# Substitutions in a minibinder against Rof

The target is Rof, a transcriptional antiterminator from Gammaproteobacteria, and the binder is a 92-residue helical miniprotein.

Target sequence: MSSNDYQPISCDLHSEYELLAMHRKPVTVQYLDDQGAEQHFQGIIKDLVTRDGAEYMQLEGEDGTLEVRLDRIERVRKH

Starting binder: MSILRELRQIINLLERGRLRPADAERFLRIYRRYGLPASHARRLREIFEFYFEDARRGLIDRSISRRIRAALERHREYLRRALREAGYDVAD

The two are predicted to dock like this:
Amino acid sequence: MSSNDYQPISCDLHSEYELLAMHRKPVTVQYLDDQGAEQHFQGIIKDLVTRDGAEYMQLEGEDGTLEVRLDRIERVRKH
Amino acid sequence: MSILRELRQIINLLERGRLRPADAERFLRIYRRYGLPASHARRLREIFEFYFEDARRGLIDRSISRRIRAALERHREYLRRALREAGYDVAD
């Protein structure tokens, strides 16, 4: 399976993520890692970036940082 | 007038530091007439309000300005797709 087949998320969802980043709202992100396993990360959204035709969320938390492709995010829970 | 052209004008105004609240309100009224999700119009309004609040206070946050422009460009791509799926002939 090609790792370069990024599917853009909905405009509505992307705007929601932008607002969470702007407000620095604490979140827990549920996502699929490179092996397809479900992972969780708790932190704040520092930025949304576009690179090589894909979109990523960059987060910072107490346990470090995370960068995750937006189409691998299953859920973002606000706190 | 095409909503794609309206949004390009909003982006141009924002880049030159000339975007006014009235410009954003006019665009949001046009946007809602296209029957797109109301929640999205609400989120765009909140994003515009962030921009105007920073400008009024003289606080400059370049990362927020970059995010606003990127969100508007991404929204323009969404609108292009939505119009094409609805059968409109879209240019640029």
């Amino acid at each position: 399976m090609s790792s370069n087949d990024y599917q853009p998320i909905s405009c509505d969802l992307h705007s929601e993520y932008e607002l969470l980043a702007m407000h620095r709202k604490p979140v827990t992100v549920q996502y699929l890692d490179d092996q397809g396993a479900e992972q969780h990360f708790q932190g704040i959204i520092k930025d949304l970036v576009t690179r090589d035709g894909a979109e990523y969320m960059q987060l910072e938390g107490e346990d470090g940082t995370l960068e995750v492709r937006l189409d691998r995010i299953e859920r973002v829970r606000k706190h | 007038m095409s909503i794609l052209r309206e949004l390009r004008q909003i982006i141009n105004l924002l880049e030159r530091g000339r975007l006014r609240p009235a410009d954003a309100e006019r665009f949001l009224r046009i946007y809602r007439r296209y029957g797109l999700p109301a929640s999205h119009a609400r989120r765009l309004r909140e994003i515009f309000e962030f921009y105007f609040e920073d400008a009024r206070r003289g606080l400059i946050d370049r990362s927020i300005s970059r995010r606003i422009r990127a969100a508007l460009e991404r929204h323009r791509e969404y609108l292009r797709r939505a119009l094409r799926e609805a059968g409109y002939d879209v240019a640029d």

The target site comprises a loop (P8 to S10), a helical stretch (C11 to H23) and the strand residues K46, D47, L48 and E55. All structures and outcomes here were computed, so none should be taken as an experimental result.

Each trial was built on, and compared with, the best design so far, called the incumbent. The first was the starting binder, which the prediction could not place confidently on Rof.

## Trial 1: A70K+A71V

A70K+A71V ranked higher and became the incumbent. The binder now had a defined position. On its helix 4, K70 formed a salt bridge with target D47 and a hydrogen bond to the backbone of target L48, while V71 packed against target E18. Lysine offers reach and charge that alanine lacks, although either substitution may have contributed.

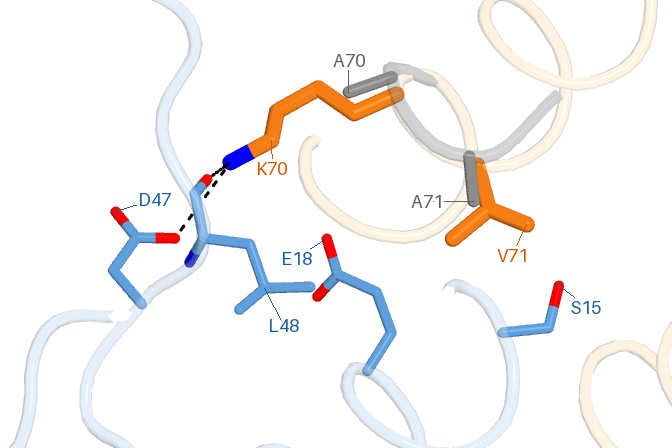
A70K+A71V beside target S15, E18, D47 and L48, with old side chains in gray, new ones in orange and target residues in blue. Each close-up shows one of several predicted models, with close polar atoms joined by dashes; the text goes by what most predictions agree on, which may be fewer bonds.

## Trial 2: M1S+N12E

The modelled interaction got stronger with M1S+N12E, and both were kept. Neither the binder's N-terminal residue nor position 12 in helix 1 touched the target consistently, before or after, so the contacts do not explain the gain.

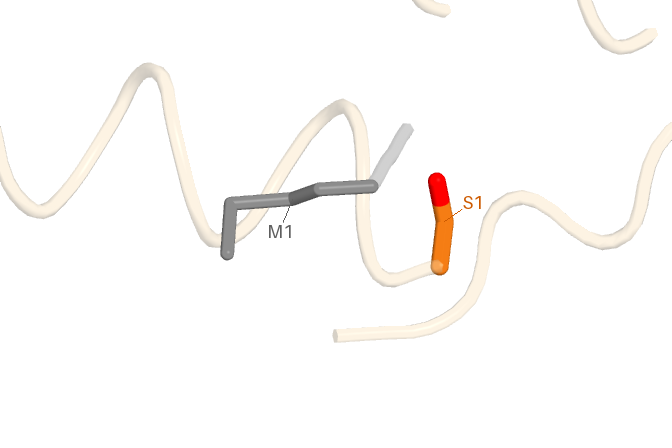
M1S, with the old binder laid onto the new pose and no target residue near enough to draw.

## Trial 3: S63E

S63E was predicted to bind more tightly and was carried forward. The helix 4 serine had made no lasting target contact, and the glutamate sat near target D47. Like charges ordinarily repel, so this contact does not account for the improvement.

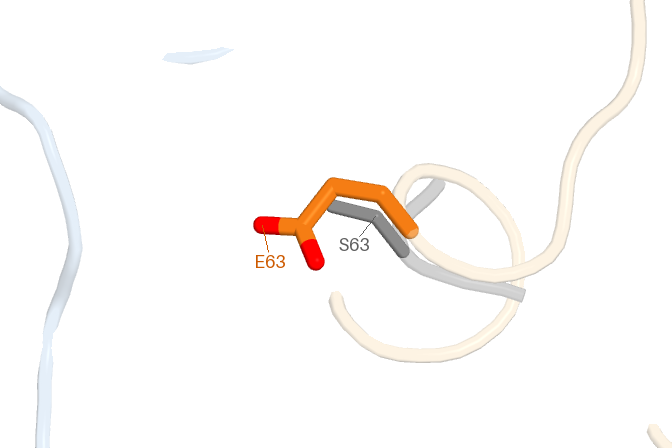
S63E, with no target residue close enough to be drawn.

## Trial 4: R74W

R74W ranked far lower and was discarded. In helix 4, R74 had hydrogen-bonded to the backbone of target I9 and S10, packed against C11 and H14, and formed a salt bridge with E55. With tryptophan, the binder could no longer be placed reliably. A rigid, uncharged ring probably could not replace that polar network.

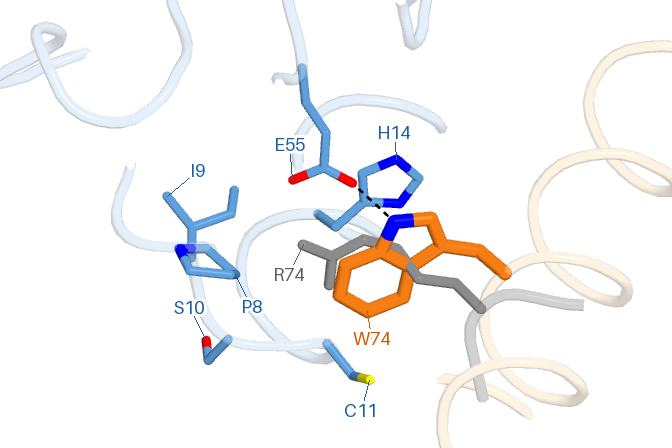
R74W with target P8, I9, S10, C11, H14 and E55.

## Trial 5: R43W+I64P

R43W+I64P was predicted to destabilize the complex greatly and was dropped. In helix 3, R43 had paired with target D12 and lain against S15, E16 and L19. W43 packed against target C11 and S15 instead, and binder H40 gained a hydrogen bond to target D12. P64 lost the isoleucine's contact with target M22, and proline may also have distorted helix 4.

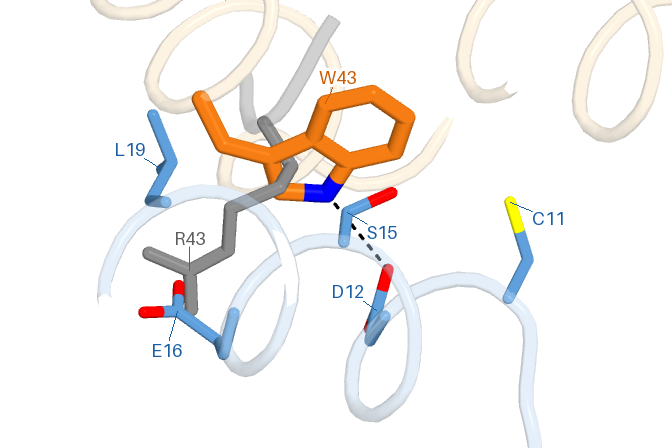
R43W with target C11, D12, S15, E16 and L19.

## Trial 6: H40F+E46W+R67V+R74H

With H40F+E46W+R67V+R74H, predicted binding was much weaker, and the incumbent stayed. No dependable pose remained. Binder H40 had rested on target D12, and binder E46 on target L19. In helix 4, R67 had formed a salt bridge with target E18, packed against M22 and hydrogen-bonded to the K46 backbone. Removing it along with R74 plausibly cost the most, but the effects cannot be separated.

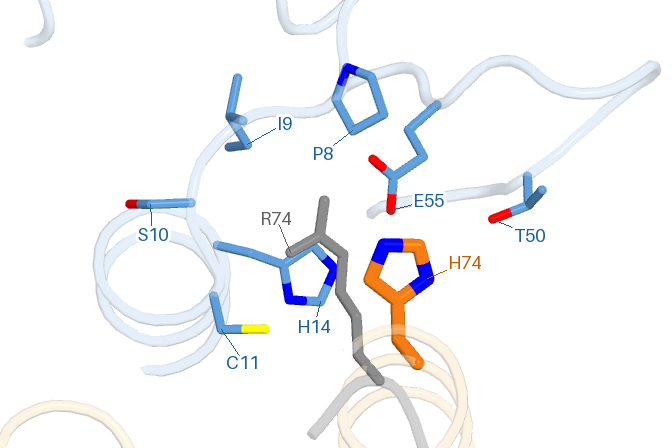
R74H laid onto the earlier pose, near target I9, S10, H14 and E55.

## Trial 7: E46D+K70Y

E46D+K70Y ranked lower and was not kept. Binder D46 still touched target L19. Y70 exchanged the lysine's salt bridges to target E18 and D47, and its bond to L48, for packing on H14 and hydrogen bonds to T50 and E55. Binder H75 gained a hydrogen bond to target S15, while binder I68 left target M22. The new neutral contacts apparently did not repay the lost ones.

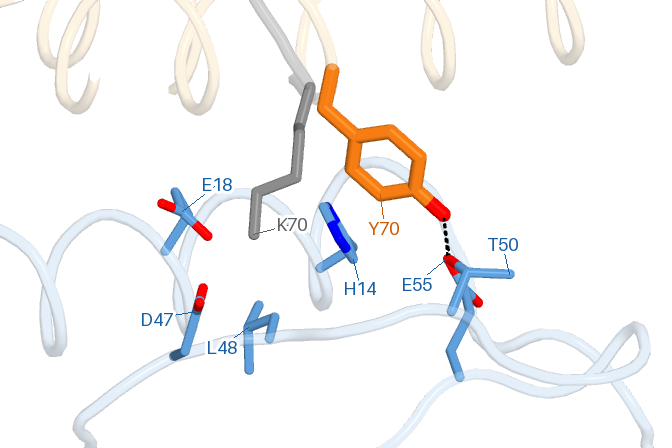
K70Y with target H14, E18, D47, L48, T50 and E55.

## Trial 8: R43K+I64T+R66H+R67L

The modelled interaction got far weaker with R43K+I64T+R66H+R67L, which was rejected. The binder's placement became uncertain. R66 and R67 had formed salt bridges with target D47 and E18, respectively, and histidine and leucine are poor replacements for that charge. The changes at binder 43, which had faced target D12, and 64, which had touched target M22, may also have mattered.

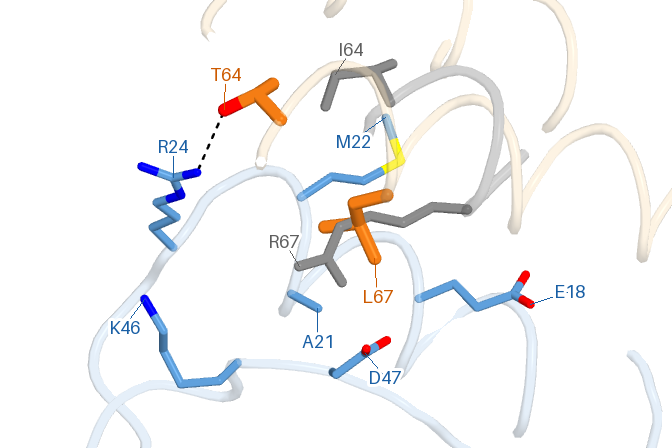
R67L and I64T near target E18, M22, K46 and D47.

## Trial 9: S39A+Y78F

S39A+Y78F was predicted to stabilize the complex and became the incumbent. Binder loop residue 39 only grazed target D12 in either form, and the helix 4 ring at 78 stayed against target C11. Each substitution removed a hydroxyl. Phenylalanine may better suit the fairly nonpolar cysteine, but the unchanged contacts leave the cause open.

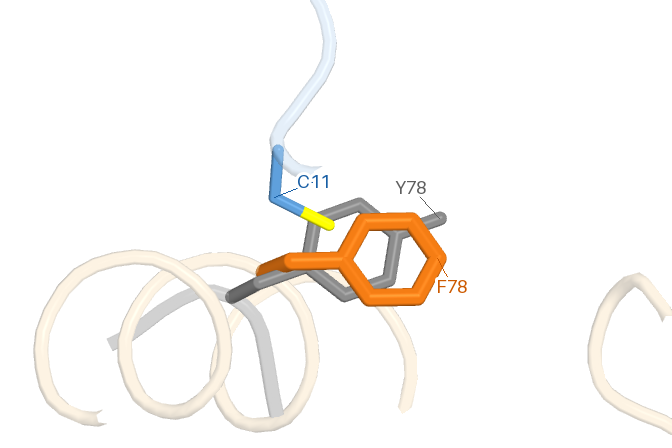
Y78F beside target C11.

## Trial 10: R67Q+F78L

R67Q+F78L ranked much lower and was set aside. The prediction no longer settled on a pose. R67 had been bridging target E18 and D47 while contacting M22 and the K46 backbone. Glutamine can donate hydrogen bonds, but it is shorter and neutral. Leucine also removed the ring facing target C11, so the loss cannot be assigned to R67Q alone.

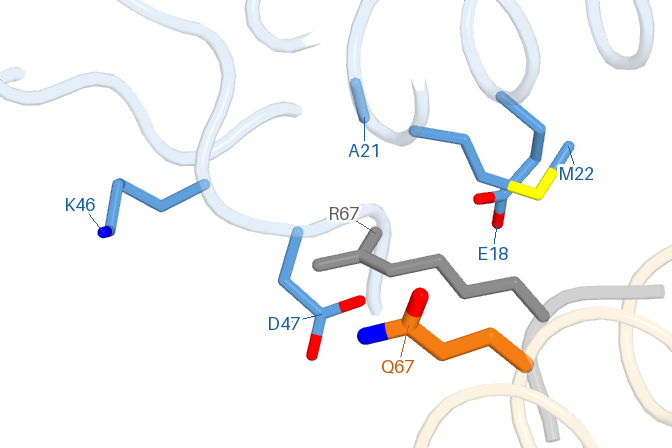
R67Q laid onto the earlier pose, with target E18, A21, M22, K46 and D47.

## Trial 11: L14F+D54G

L14F+D54G left predicted binding essentially unchanged, and the incumbent remained. These positions, in binder helices 1 and 3, had no persistent target contacts in either design. Binder I64 lost its packing on target M22 without evident cost.

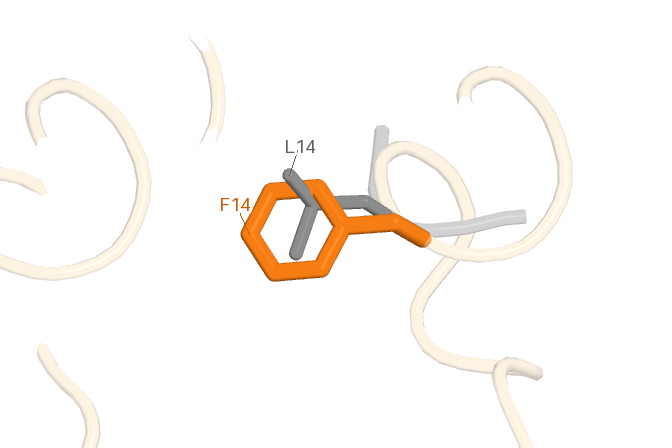
L14F, with no target residue near enough to show.

## Trial 12: R43N+K70I

R43N+K70I was predicted to bind far more weakly and was discarded. N43 hydrogen-bonded to the backbone of target D12 and touched S15, but lacked the arginine's salt bridges to D12 and E16. I70 merely brushed target H14 and E18, giving up the lysine's polar contacts. Binder I64 and I68 also left target M22. Lost charge pairing is a plausible cause, though neither position was tested alone.

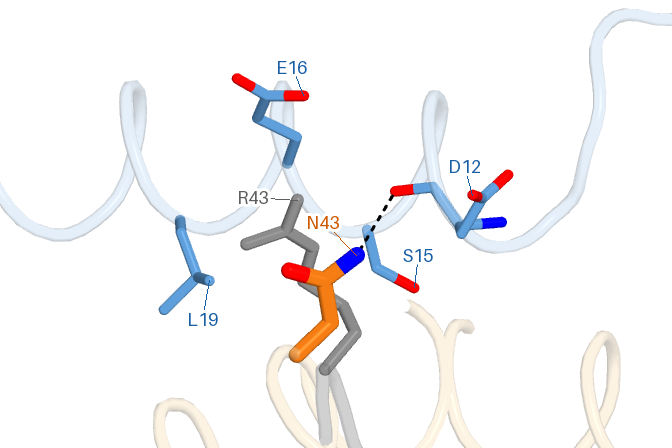
R43N with target D12, S15, E16 and L19.

## Trial 13: L59A+K70A+V71A+A91D

L59A+K70A+V71A+A91D ranked lower and was not adopted. Binder loop positions 59 and 91 stayed clear of the target, and A71 packed against target S15 and E18 as valine had. A70, however, lost the links to target E18, D47 and L48, making it the likeliest cause. Binder R43 and R67 picked up contacts, and the pose survived even with both original alanines restored.

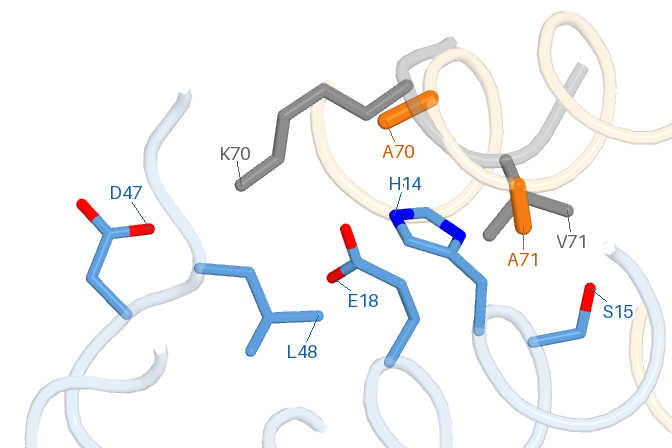
V71A and K70A with target H14, S15, E18, D47 and L48.

## Trial 14: I64R+R74E

Predicted binding weakened sharply with I64R+R74E, and the pair was dropped. The binder had no reliable placement. Glutamate at 74 put a negative charge where arginine had paired with target E55, and it could not donate the hydrogen bond to the target I9 backbone. Binder position 64 also lost its hydrophobic side chain beside target M22.

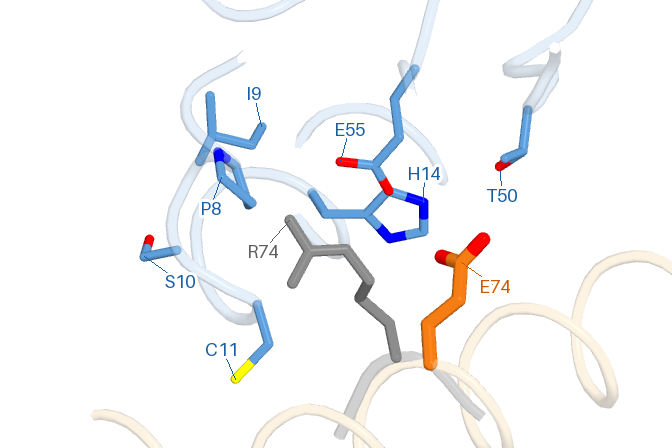
R74E laid onto the earlier pose, near target I9, C11, H14 and E55.

## Trial 15: L14F+H40N+R43A+A55R

L14F+H40N+R43A+A55R ranked higher and became the incumbent. Where H40 had packed against target C11 and D12, N40 hydrogen-bonded to D12. A43 gave up the arginine's salt bridges but still lay against target D12, S15 and E16, and the backbones of binder R42 and A43 now bonded to D12. Binder I47 gained contact with target M22 as I64 lost it. Binder F14 and R55 made no regular target contact.

The R43 salt bridges were therefore dispensable in this combination. A small side chain may let the start of helix 3 settle against target D12, though no substitution was isolated.

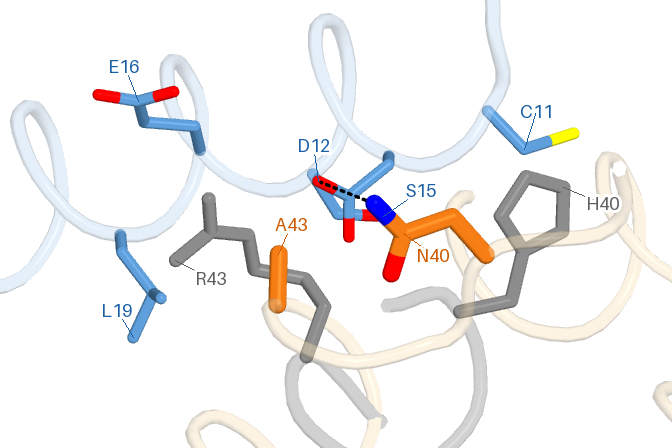
R43A and H40N with target C11, D12, S15, E16 and L19.

## Trial 16: N40Y+A41R+R42M+K70M

N40Y+A41R+R42M+K70M was predicted to destabilize the complex severely and was rejected. No convincing pose was found. The changes at binder 40 to 42 altered the segment around target D12, removing the asparagine that bonded to it. Methionine at 70 kept roughly lysine's length but not its charge, so two separate patches were probably disrupted.

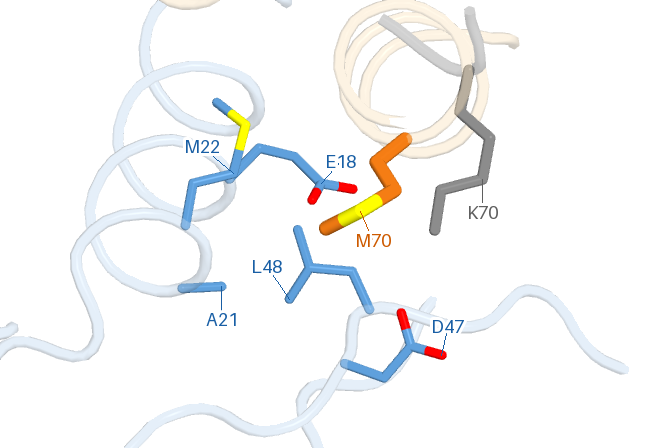
K70M laid onto the earlier pose, near target E18, D47 and L48.

## Trial 17: S2A+N40D+K70R+R74F

The modelled interaction got weaker with S2A+N40D+K70R+R74F, so the incumbent stood. Binder position 2 remained off the interface, R70 reproduced the lysine's contacts, and binder D61 gained a salt bridge to target R24. However, D40 replaced a hydrogen bond to target D12 with a like-charge pairing. F74 packed against target C11 and H14 but lost the bonds to I9, S10 and E55. Those two changes probably explain the decline, although a pose persisted without R74.

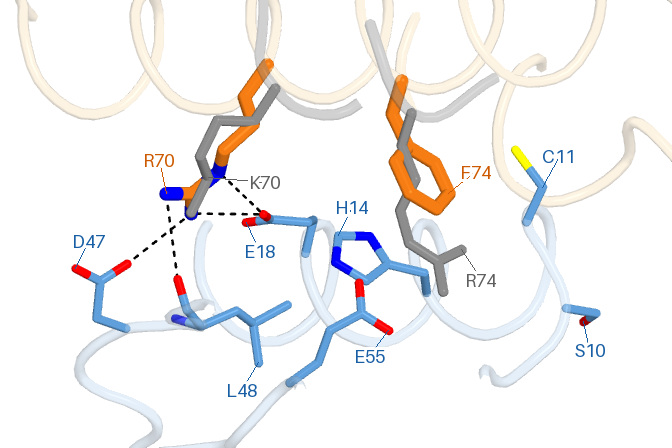
R74F and K70R with target S10, C11, H14, E18, D47, L48 and E55.

## Trial 18: F50Y+R81Y

F50Y+R81Y ranked about the same and was not carried forward. In helix 3, Y50 packed against target M22 and H23 as phenylalanine had, suggesting room for the hydroxyl. In helix 4, Y81 lost only the arginine's glancing contact with target P8.

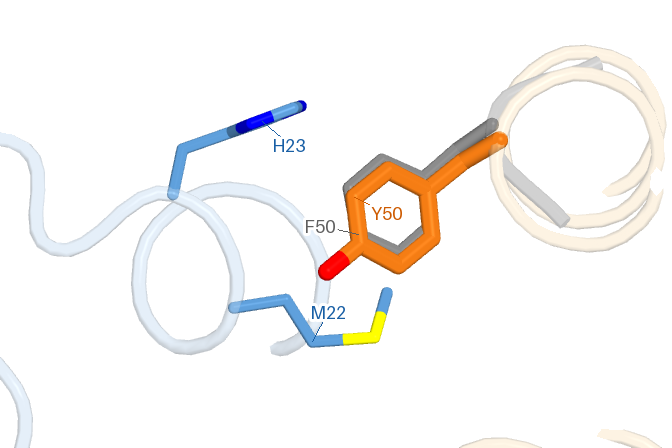
F50Y with target M22 and H23.

## The final design

The best design came from trial 15. It ranked far higher than the start and had a confidently predicted interface, carrying M1S+N12E+L14F+S39A+H40N+R43A+A55R+S63E+A70K+A71V+Y78F.

Final binder: SSILRELRQIIELFERGRLRPADAERFLRIYRRYGLPAANARALREIFEFYFEDRRRGLIDREISRRIRKVLERHREFLRRALREAGYDVAD

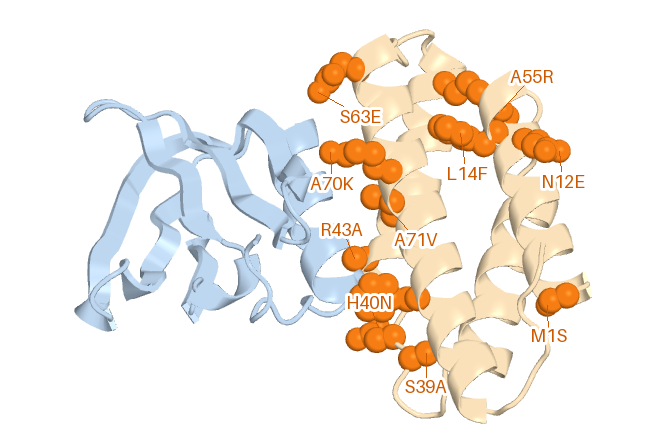
The final complex, with the target pale blue, the binder pale orange and side chains that differ from the start as orange spheres.

## What Rof wants from a binder

The predictions favor long, positive side chains on binder helix 4: R66, R67 and K70 facing the target's E18 and D47 patch, and R74 reaching target E55. R67, K70 and R74 also hydrogen-bond to the target backbone. Arginine preserved the contacts at 70, though only in a variant that ranked lower.

Around target D12, they favor a neutral hydrogen-bond donor at binder 40 and a small residue at 43, with the backbone of 42 and 43 supplying further bonds. Nonpolar packing completes the interface: binder I47, F50 and I68 around target M22, V71 against target E18, and F78 against target C11.

Every variant that removed the positive charge at binder 67, 70 or 74 ranked lower, so those losses are the main thing to avoid. Acidic residues at 40 or 74 and proline at 64 also look unfavorable. Only R74W isolated such a loss, and the other cautions are inferred from combined substitutions.